The target was a STAS domain-containing protein from Amycolatopsis: MSTTTEPHDRGSRPAEFEAAGEVVRVRAPGDHLDARTAGQLVAPVAAAPPGATVVVDLSAVTHLSLEAAGTLMTLTRHCQAEGRTLRVAASDSARRKLALLGLDAVLPLQPPD

The starting binder was a nanobody, numbered sequentially along its chain: QVKLQESGGGLVQPGESLTLSCAVSVRTFSTYIFGWYRQAPGKQREMVASITPDGYTLYLDSVKGRFTVSRDNTKNTVKLQMNSLKPEDTAIYYCNAYYFGDGTLSQYWGQGTQVTVSS

The predicted pose of the binder on its target:
């Protein structure tokens, strides 16, 4: 899904939502993922069709807050409860931050390319 | 307790416009993420638009440029302006709210309002 940015949409980066077949890709809205910008991922992840694989694309993210990590954990649990597969594509820096938080084993990270 | 009530649906001709409204009964309206979903006969429910507490919006590609979602935090309403309606927009439209709290994601749904676009 191409995003439409409202004029009052301060500091927002484009979040992308693609719904193609059994895979839904939700791209982070910029290079920083904090509580506010992680919230922009909630609706498109929750909206994925039953049985779909949702890929949360953090490949451009270089800064990840503790609050954003918490949102990712909640989205993972939600997808599991709804019968969806959630995967996280993370940059090296996002992976390091998640590892420092002890979350690299509890989030469904995609293998590095 | 969160209650959502849609209104504004109806029968229209292609090219016409409709405004859907969602009255939201909740103490902390400004903290919720809202969305509009639709479900056509024989199809899965799909998200049409969403809006965050700070006003960030997302749209399904097929409605981008035609539909506009908005929220009024003083009247506790969410609106979907639907312009240039097409027969493929025929569906039941649902208002939806997302709440994040205590490590869980909760969703609340309205009852739906029918939009029919026919020649």
């Amino acid at each position: 899904m191409s995003t439409t940015t409202e004029p009052h949409d301060r500091g927002s980066r484009p979040a992308e939502f693609e719904a193609a077949g059994e895979v839904v890709r939700v791209r982070a809205p910029g290079d920083h993922l904090d509580a506010r910008t992680a919230g922009q991922l909630v609706a498109p992840v929750a909206a994925a069709p039953p049985g779909a694989t949702v890929v949360v694309d953090l490949s451009a993210v270089t800064h990840l807050s503790l609050e954003a990590a918490g949102t990712l954990m909640t989205l993972t649990r939600h997808c599991q409860a709804e019968g969806r597969t959630l995967r996280v594509a993370a940059s090296d820096s996002a992976r390091r931050k998640l590892a420092l938080l002890g979350l690299d084993a509890v989030l469904p990270l995609q293998p590095p390319d | 307790q969160v209650k959502l009530q849609e209104s504004g649906g109806g029968l229209v001709q292609p090219g016409e416009s409709l405004t859907l409204s969602c009255a939201v009964s909740v103490r902390t309206f400004s903290t919720y993420i809202f969305g509009w979903y639709r479900q056509a006969p024989g199809k899965q429910r799909e998200m049409v638009a969403s809006i965050t507490p700070d006003g960030y919006t997302l749209y399904l590609d097929s409605v981008k440029g035609r539909f506009t979602v908005s929220r009024d935090n003083t009247k506790n309403t969410v609106k979907l302006q639907m312009n240039s309606l097409k027969p493929e927009d025929t569906a039941i439209y649902y208002c939806n709210a997302y709440y994040f709290g205590d490590g869980t994601l909760s969703q609340y749904w309205g009852q739906g309002t029918q939009v029919t676009v026919s020649s």

However plausible, the structures and binding effects described here were computed, not measured.

The first step, p.Gly55Arg in the binder's CDR2, was predicted to impair binding. Glycine had only grazed target Asp9, and arginine found no lasting partner, so a nearby acidic residue was not enough to produce a salt bridge. The starting design remained the incumbent, the design on which the next swap was made.

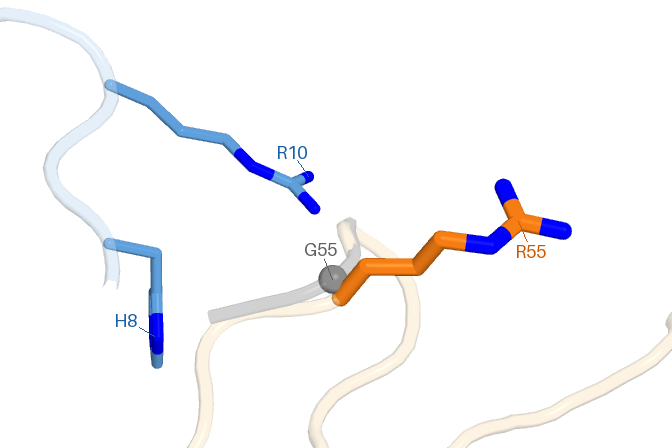
The p.Gly55Arg swap near target His8 and Arg10, with the old residue in gray, the new in orange and the target's residues in blue. Throughout, dashed lines are the polar contacts of just the one model drawn; the text counts only contacts that most of the models share.

The neighboring swap, p.Tyr56Gly, was predicted to impair binding severely and was dropped. Tyrosine had rested against target Ala15 and Gln40 and hydrogen-bonded to the Ala15 backbone. With glycine, the complex could not be modelled reliably, probably because the ring's packing surface was gone and the loop was more flexible.

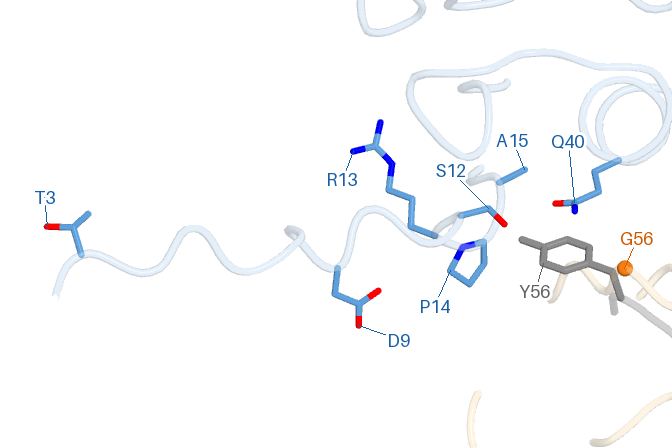
The p.Tyr56Gly swap, with target residues including Pro14, Ala15 and Gln40.

A large predicted impairment also ruled out p.Thr52Ser in CDR2. Threonine had leaned on target Gln40, whereas the serine variant had no convincing placement. Serine keeps the hydroxyl but lacks the methyl group, suggesting that this small branch mattered for packing or loop shape.

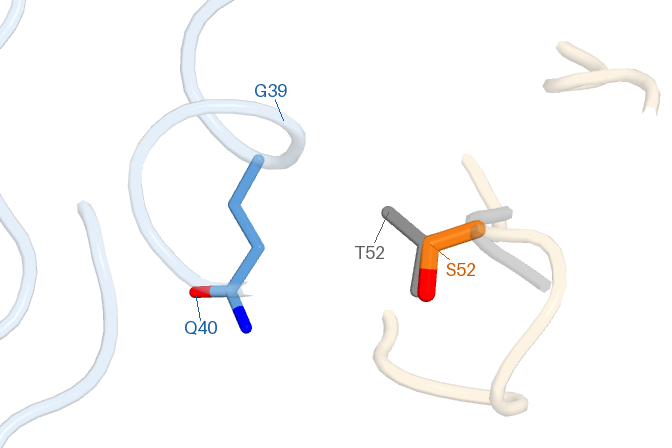
The p.Thr52Ser swap beside target Gly39 and Gln40.

In CDR3, p.Gly103Leu was predicted to impair binding sharply, and the starting design stood. The glycine backbone had formed hydrogen bonds with target Thr74 and Arg77. Leucine gave no dependable complex, perhaps because its bulk hindered that close approach.

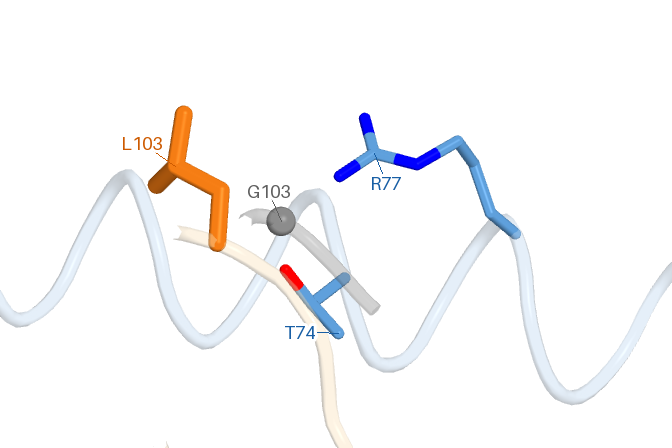
The p.Gly103Leu variant laid onto the incumbent's pose, near target Thr74 and Arg77.

Another CDR3 swap, p.Phe100Met, was predicted to improve binding and entered the incumbent. Phenylalanine had contacted target Thr71 and Thr74. Methionine kept both and also reached target Val42 as the binder shifted. A flexible hydrophobic chain may have followed this helical surface better than a rigid ring.

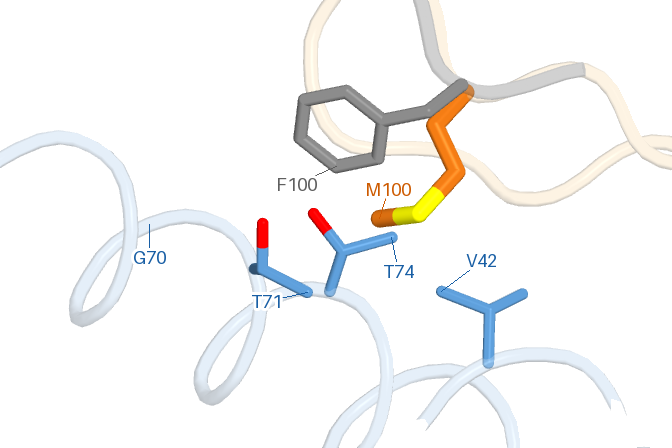
The p.Phe100Met swap among target Val42, Gly70, Thr71 and Thr74.

On that background, p.Ser50Glu in CDR2 greatly impaired predicted binding and was discarded. Serine had just brushed target Ala43, and the glutamate variant could not be placed with confidence. A longer, charged side chain was probably hard to accommodate against this nonpolar stretch of helix.

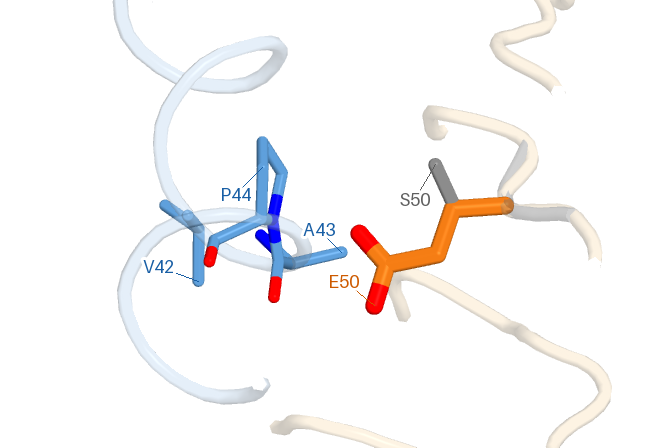
The p.Ser50Glu variant laid onto the incumbent's pose, facing target Val42, Ala43 and Pro44.

The step p.Tyr56Phe left predicted binding about the same, and tyrosine stayed. In the incumbent, it touched target Arg10 and Gln40 and hydrogen-bonded to Arg10. Phenylalanine, in a shifted pose, kept only the Gln40 contact. Taken with the glycine result, this implied that the ring mattered more than its hydroxyl.

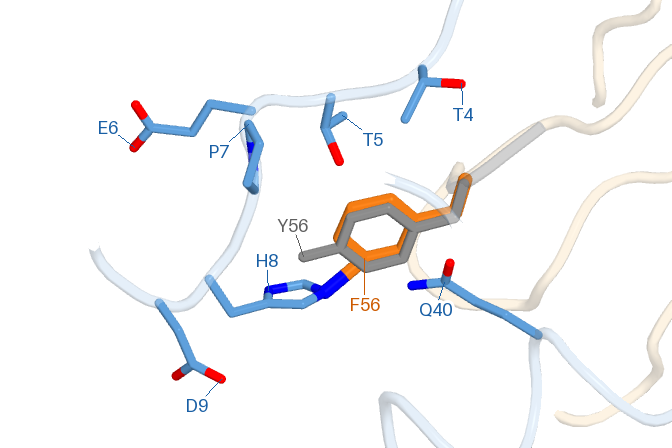
The p.Tyr56Phe swap with target Thr4 through Asp9 and Gln40.

Further along CDR2, p.Leu58Ser made little difference to predicted binding and was not adopted. Leucine had lain against target Ala15 and Pro44, while serine only skimmed Pro44 as the binder moved. That hydrophobic packing appeared dispensable, or was offset by the movement.

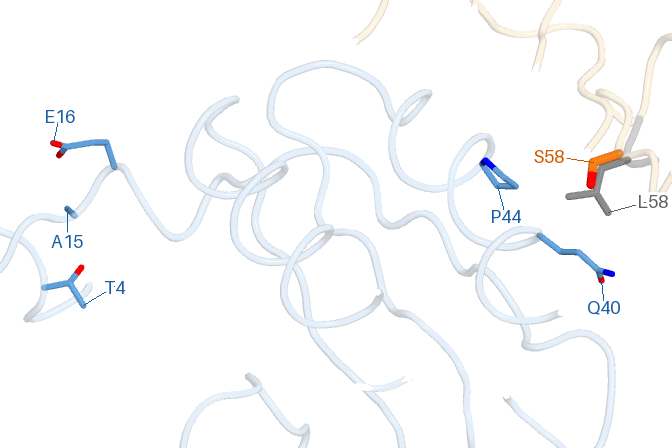
The p.Leu58Ser swap near target Ala15, Glu16, Gln40 and Pro44.

Enlarging the same residue with p.Leu58Phe was likewise predicted to be neutral, so leucine remained. The pose shifted, and the ring met target Pro44 but lost Ala15. The position seemed tolerant of both size and polarity.

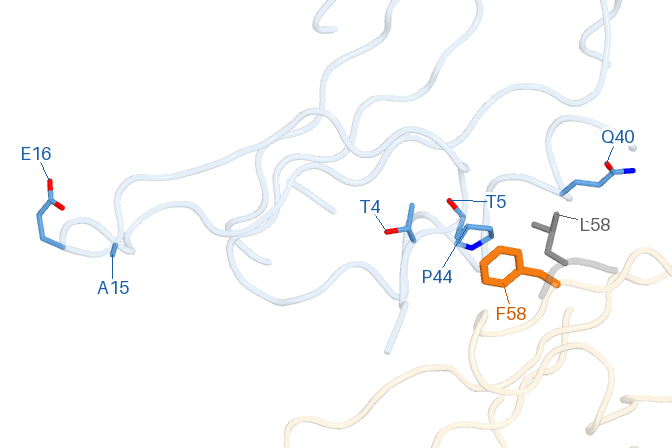
The p.Leu58Phe swap near target Ala15, Glu16, Gln40 and Pro44.

The CDR2 charge reversal p.Asp54Arg was predicted to impair binding heavily and was rejected. Aspartate had nestled against target Arg36 and formed a salt bridge with it. No reliable arrangement emerged with arginine, plausibly because two positive charges now faced each other.

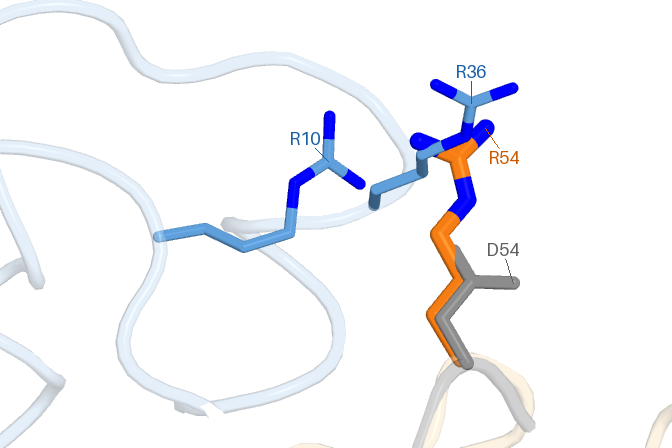
The p.Asp54Arg variant laid onto the incumbent's pose, beside target Arg10 and Arg36.

With p.Thr57Asn, predicted binding was essentially unchanged, and the incumbent held. Although the pose moved, neither residue at this CDR2 position engaged the target consistently, which probably explained the indifference.

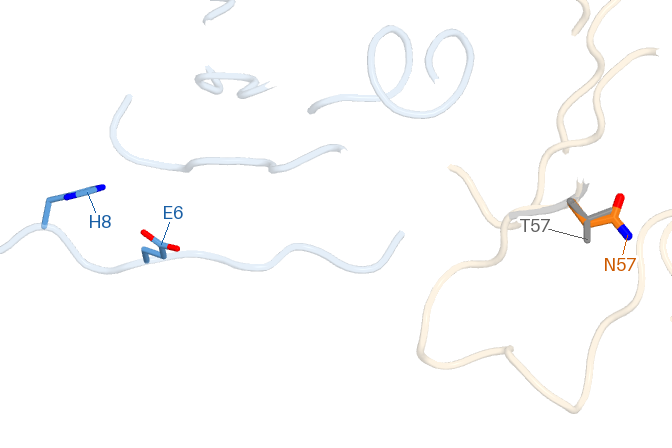
The p.Thr57Asn swap with target Glu6 and His8.

The swap p.Ser50Arg was predicted to impair binding drastically and was set aside. Serine's faint contact with target Ala43 gave way to a complex with no trustworthy geometry. Since both charges had fared badly here, crowding or the cost of burying a charge was a likelier cause than the sign of the charge.

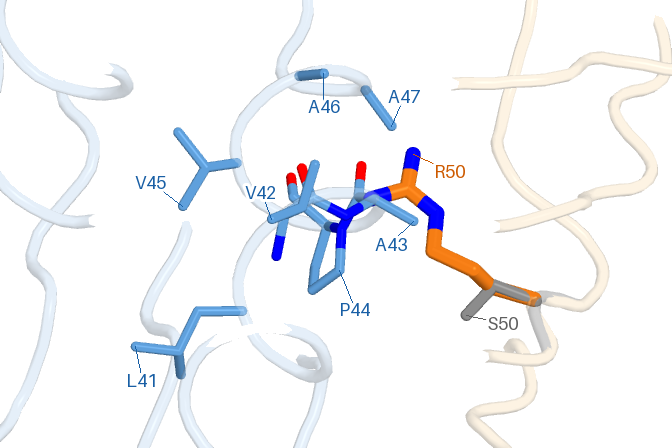
The p.Ser50Arg variant laid onto the incumbent's pose, along target Leu41 through Ala47.

The swap p.Asp54Tyr was predicted to improve binding and joined Met100 in the incumbent. Tyrosine gave up the salt bridge but still lay against target Arg36. Elsewhere, binder Thr52 gained contact with target Gly39, and binder Tyr56 with target Thr37. Aromatic rings pair well with arginine, and this pairing, along with the added packing, may have outweighed the lost charge attraction.

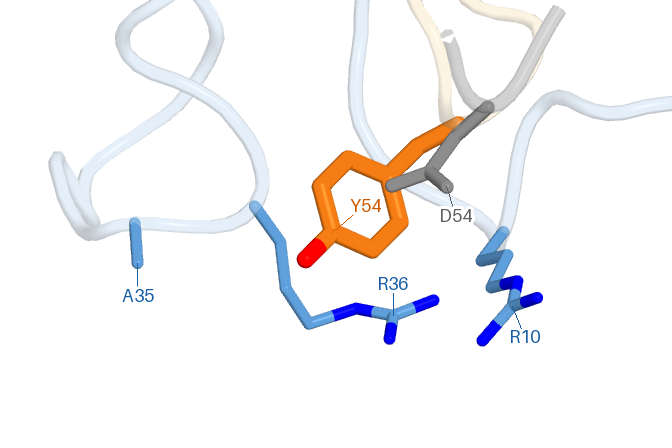
The p.Asp54Tyr swap beside target Arg10, Ala35 and Arg36.

Next, p.Thr52Asn impaired predicted binding and was not kept. Asparagine formed a hydrogen bond to the backbone of target Arg36 but surrendered threonine's packing against Gly39 and Gln40. As with serine, a polar group seemed a poor substitute for threonine's compact, branched shape.

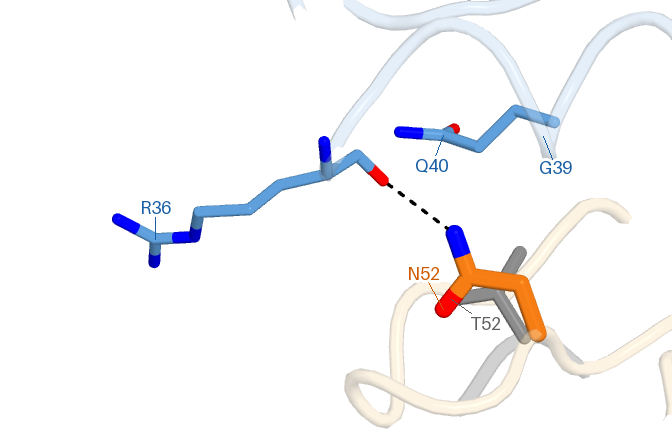
The p.Thr52Asn swap among target Arg36, Gly39 and Gln40.

In CDR3, p.Tyr98Ile was predicted to improve binding and was carried forward with Tyr54 and Met100. Tyrosine had covered target Val42, Ala43 and Ala46. Isoleucine retained the first two, while binder Leu105 moved from Val42 to Ala46. The smaller aliphatic residue may have let the two side chains share this nonpolar patch more comfortably.

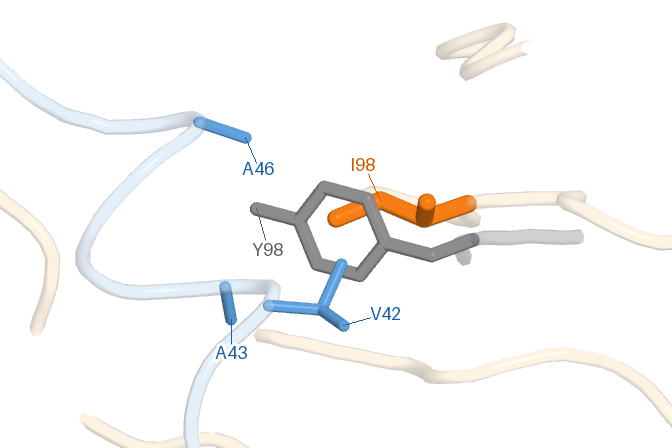
The p.Tyr98Ile swap against target Val42, Ala43 and Ala46.

The CDR3 step p.Gln107Trp was predicted to impair binding, so glutamine stayed. It had made only glancing contact with target Ala46 and His78, whereas tryptophan settled against Ala46 and Ala47. The contacts did not explain the loss, since the packing looked fuller.

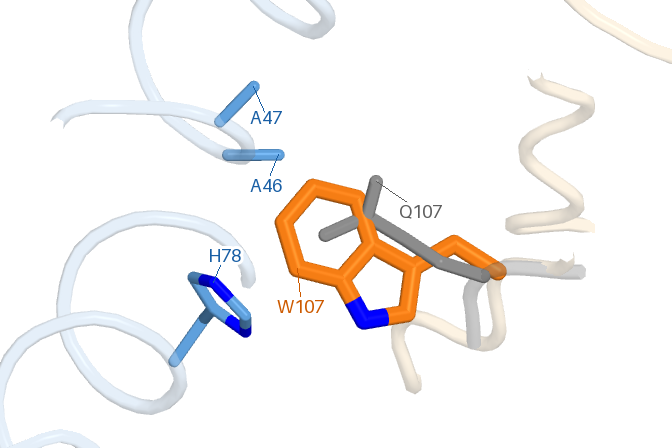
The p.Gln107Trp swap near target Ala46, Ala47 and His78.

No appreciable change in binding was predicted for p.Thr104Ser, and the incumbent was retained. Both residues at this CDR3 position merely grazed target Thr74, so the methyl group apparently contributed little, unlike that of binder Thr52.

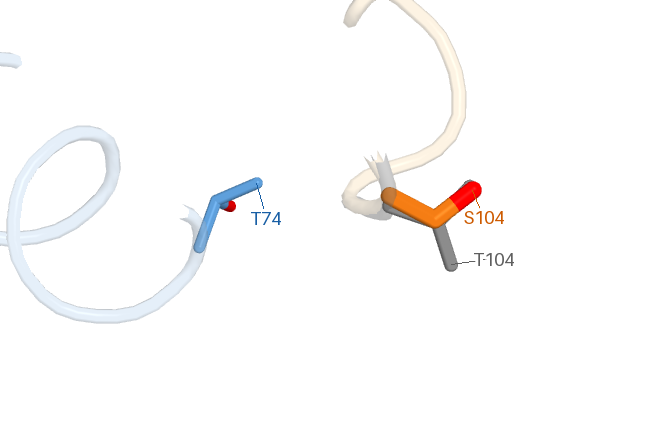
The p.Thr104Ser swap beside target Thr74.

Tried again on the current incumbent, p.Gly103Leu was predicted to impair binding, though less steeply than before, and was rejected. The backbone hydrogen bond to target Thr74 disappeared, and leucine scarcely reached Thr74 and Arg77. Binder Met100 also lost Thr74, while binder Leu105 left target Ala46 for Val42 and Thr74. In both backgrounds, glycine seemed to permit a close backbone approach that leucine disturbed.

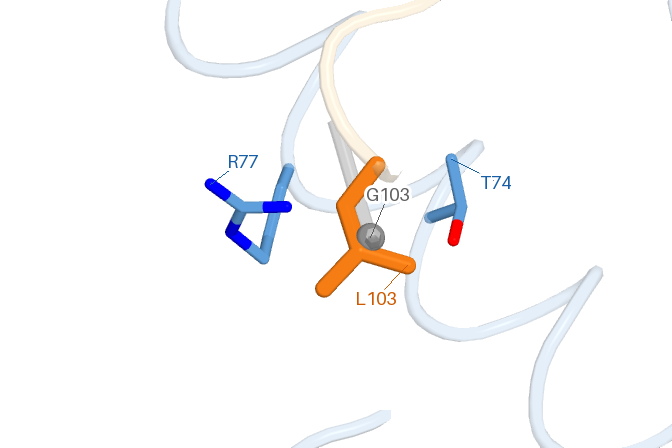
The p.Gly103Leu swap beside target Thr74 and Arg77.

The best design overall carried p.Asp54Tyr/p.Tyr98Ile/p.Phe100Met, had a confidently modelled interface and was predicted to bind far better than the start: QVKLQESGGGLVQPGESLTLSCAVSVRTFSTYIFGWYRQAPGKQREMVASITPYGYTLYLDSVKGRFTVSRDNTKNTVKLQMNSLKPEDTAIYYCNAIYMGDGTLSQYWGQGTQVTVSS

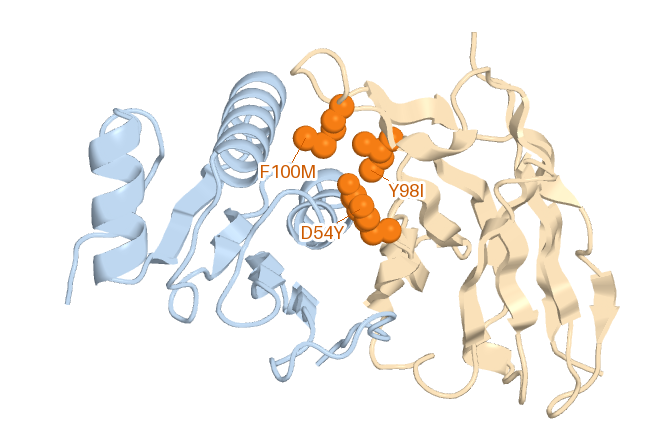
The whole final complex, with the target in pale blue, the binder in pale orange and the side chains that differ from the start as orange spheres.

Against this target, the predictions favored aliphatic side chains in CDR3: Ile98 on target Val42 and Ala43, Met100 on Val42 and Thr74, and Leu105 on Ala46 and His78, with Gly103 offering its backbone to Thr74. In CDR2, they favored tyrosine at position 54 against target Arg36, threonine at 52 against Gly39 and Gln40, an aromatic ring at 56 against Gln40, and a small, uncharged residue at 50. Binder Ile33 in CDR1 and the framework residues Tyr37, Gln44, Met47 and Leu60 completed the modelled interface but were never varied, while positions 57, 58 and 104 tolerated the swaps tried.

The predictions argued against long, charged side chains at binder position 50, arginine at 54 or 55, serine or asparagine at 52, loss of the ring at 56, leucine at 103 and tryptophan at 107. On the whole, they favored well-fitted nonpolar and aromatic packing over added charge or sheer bulk.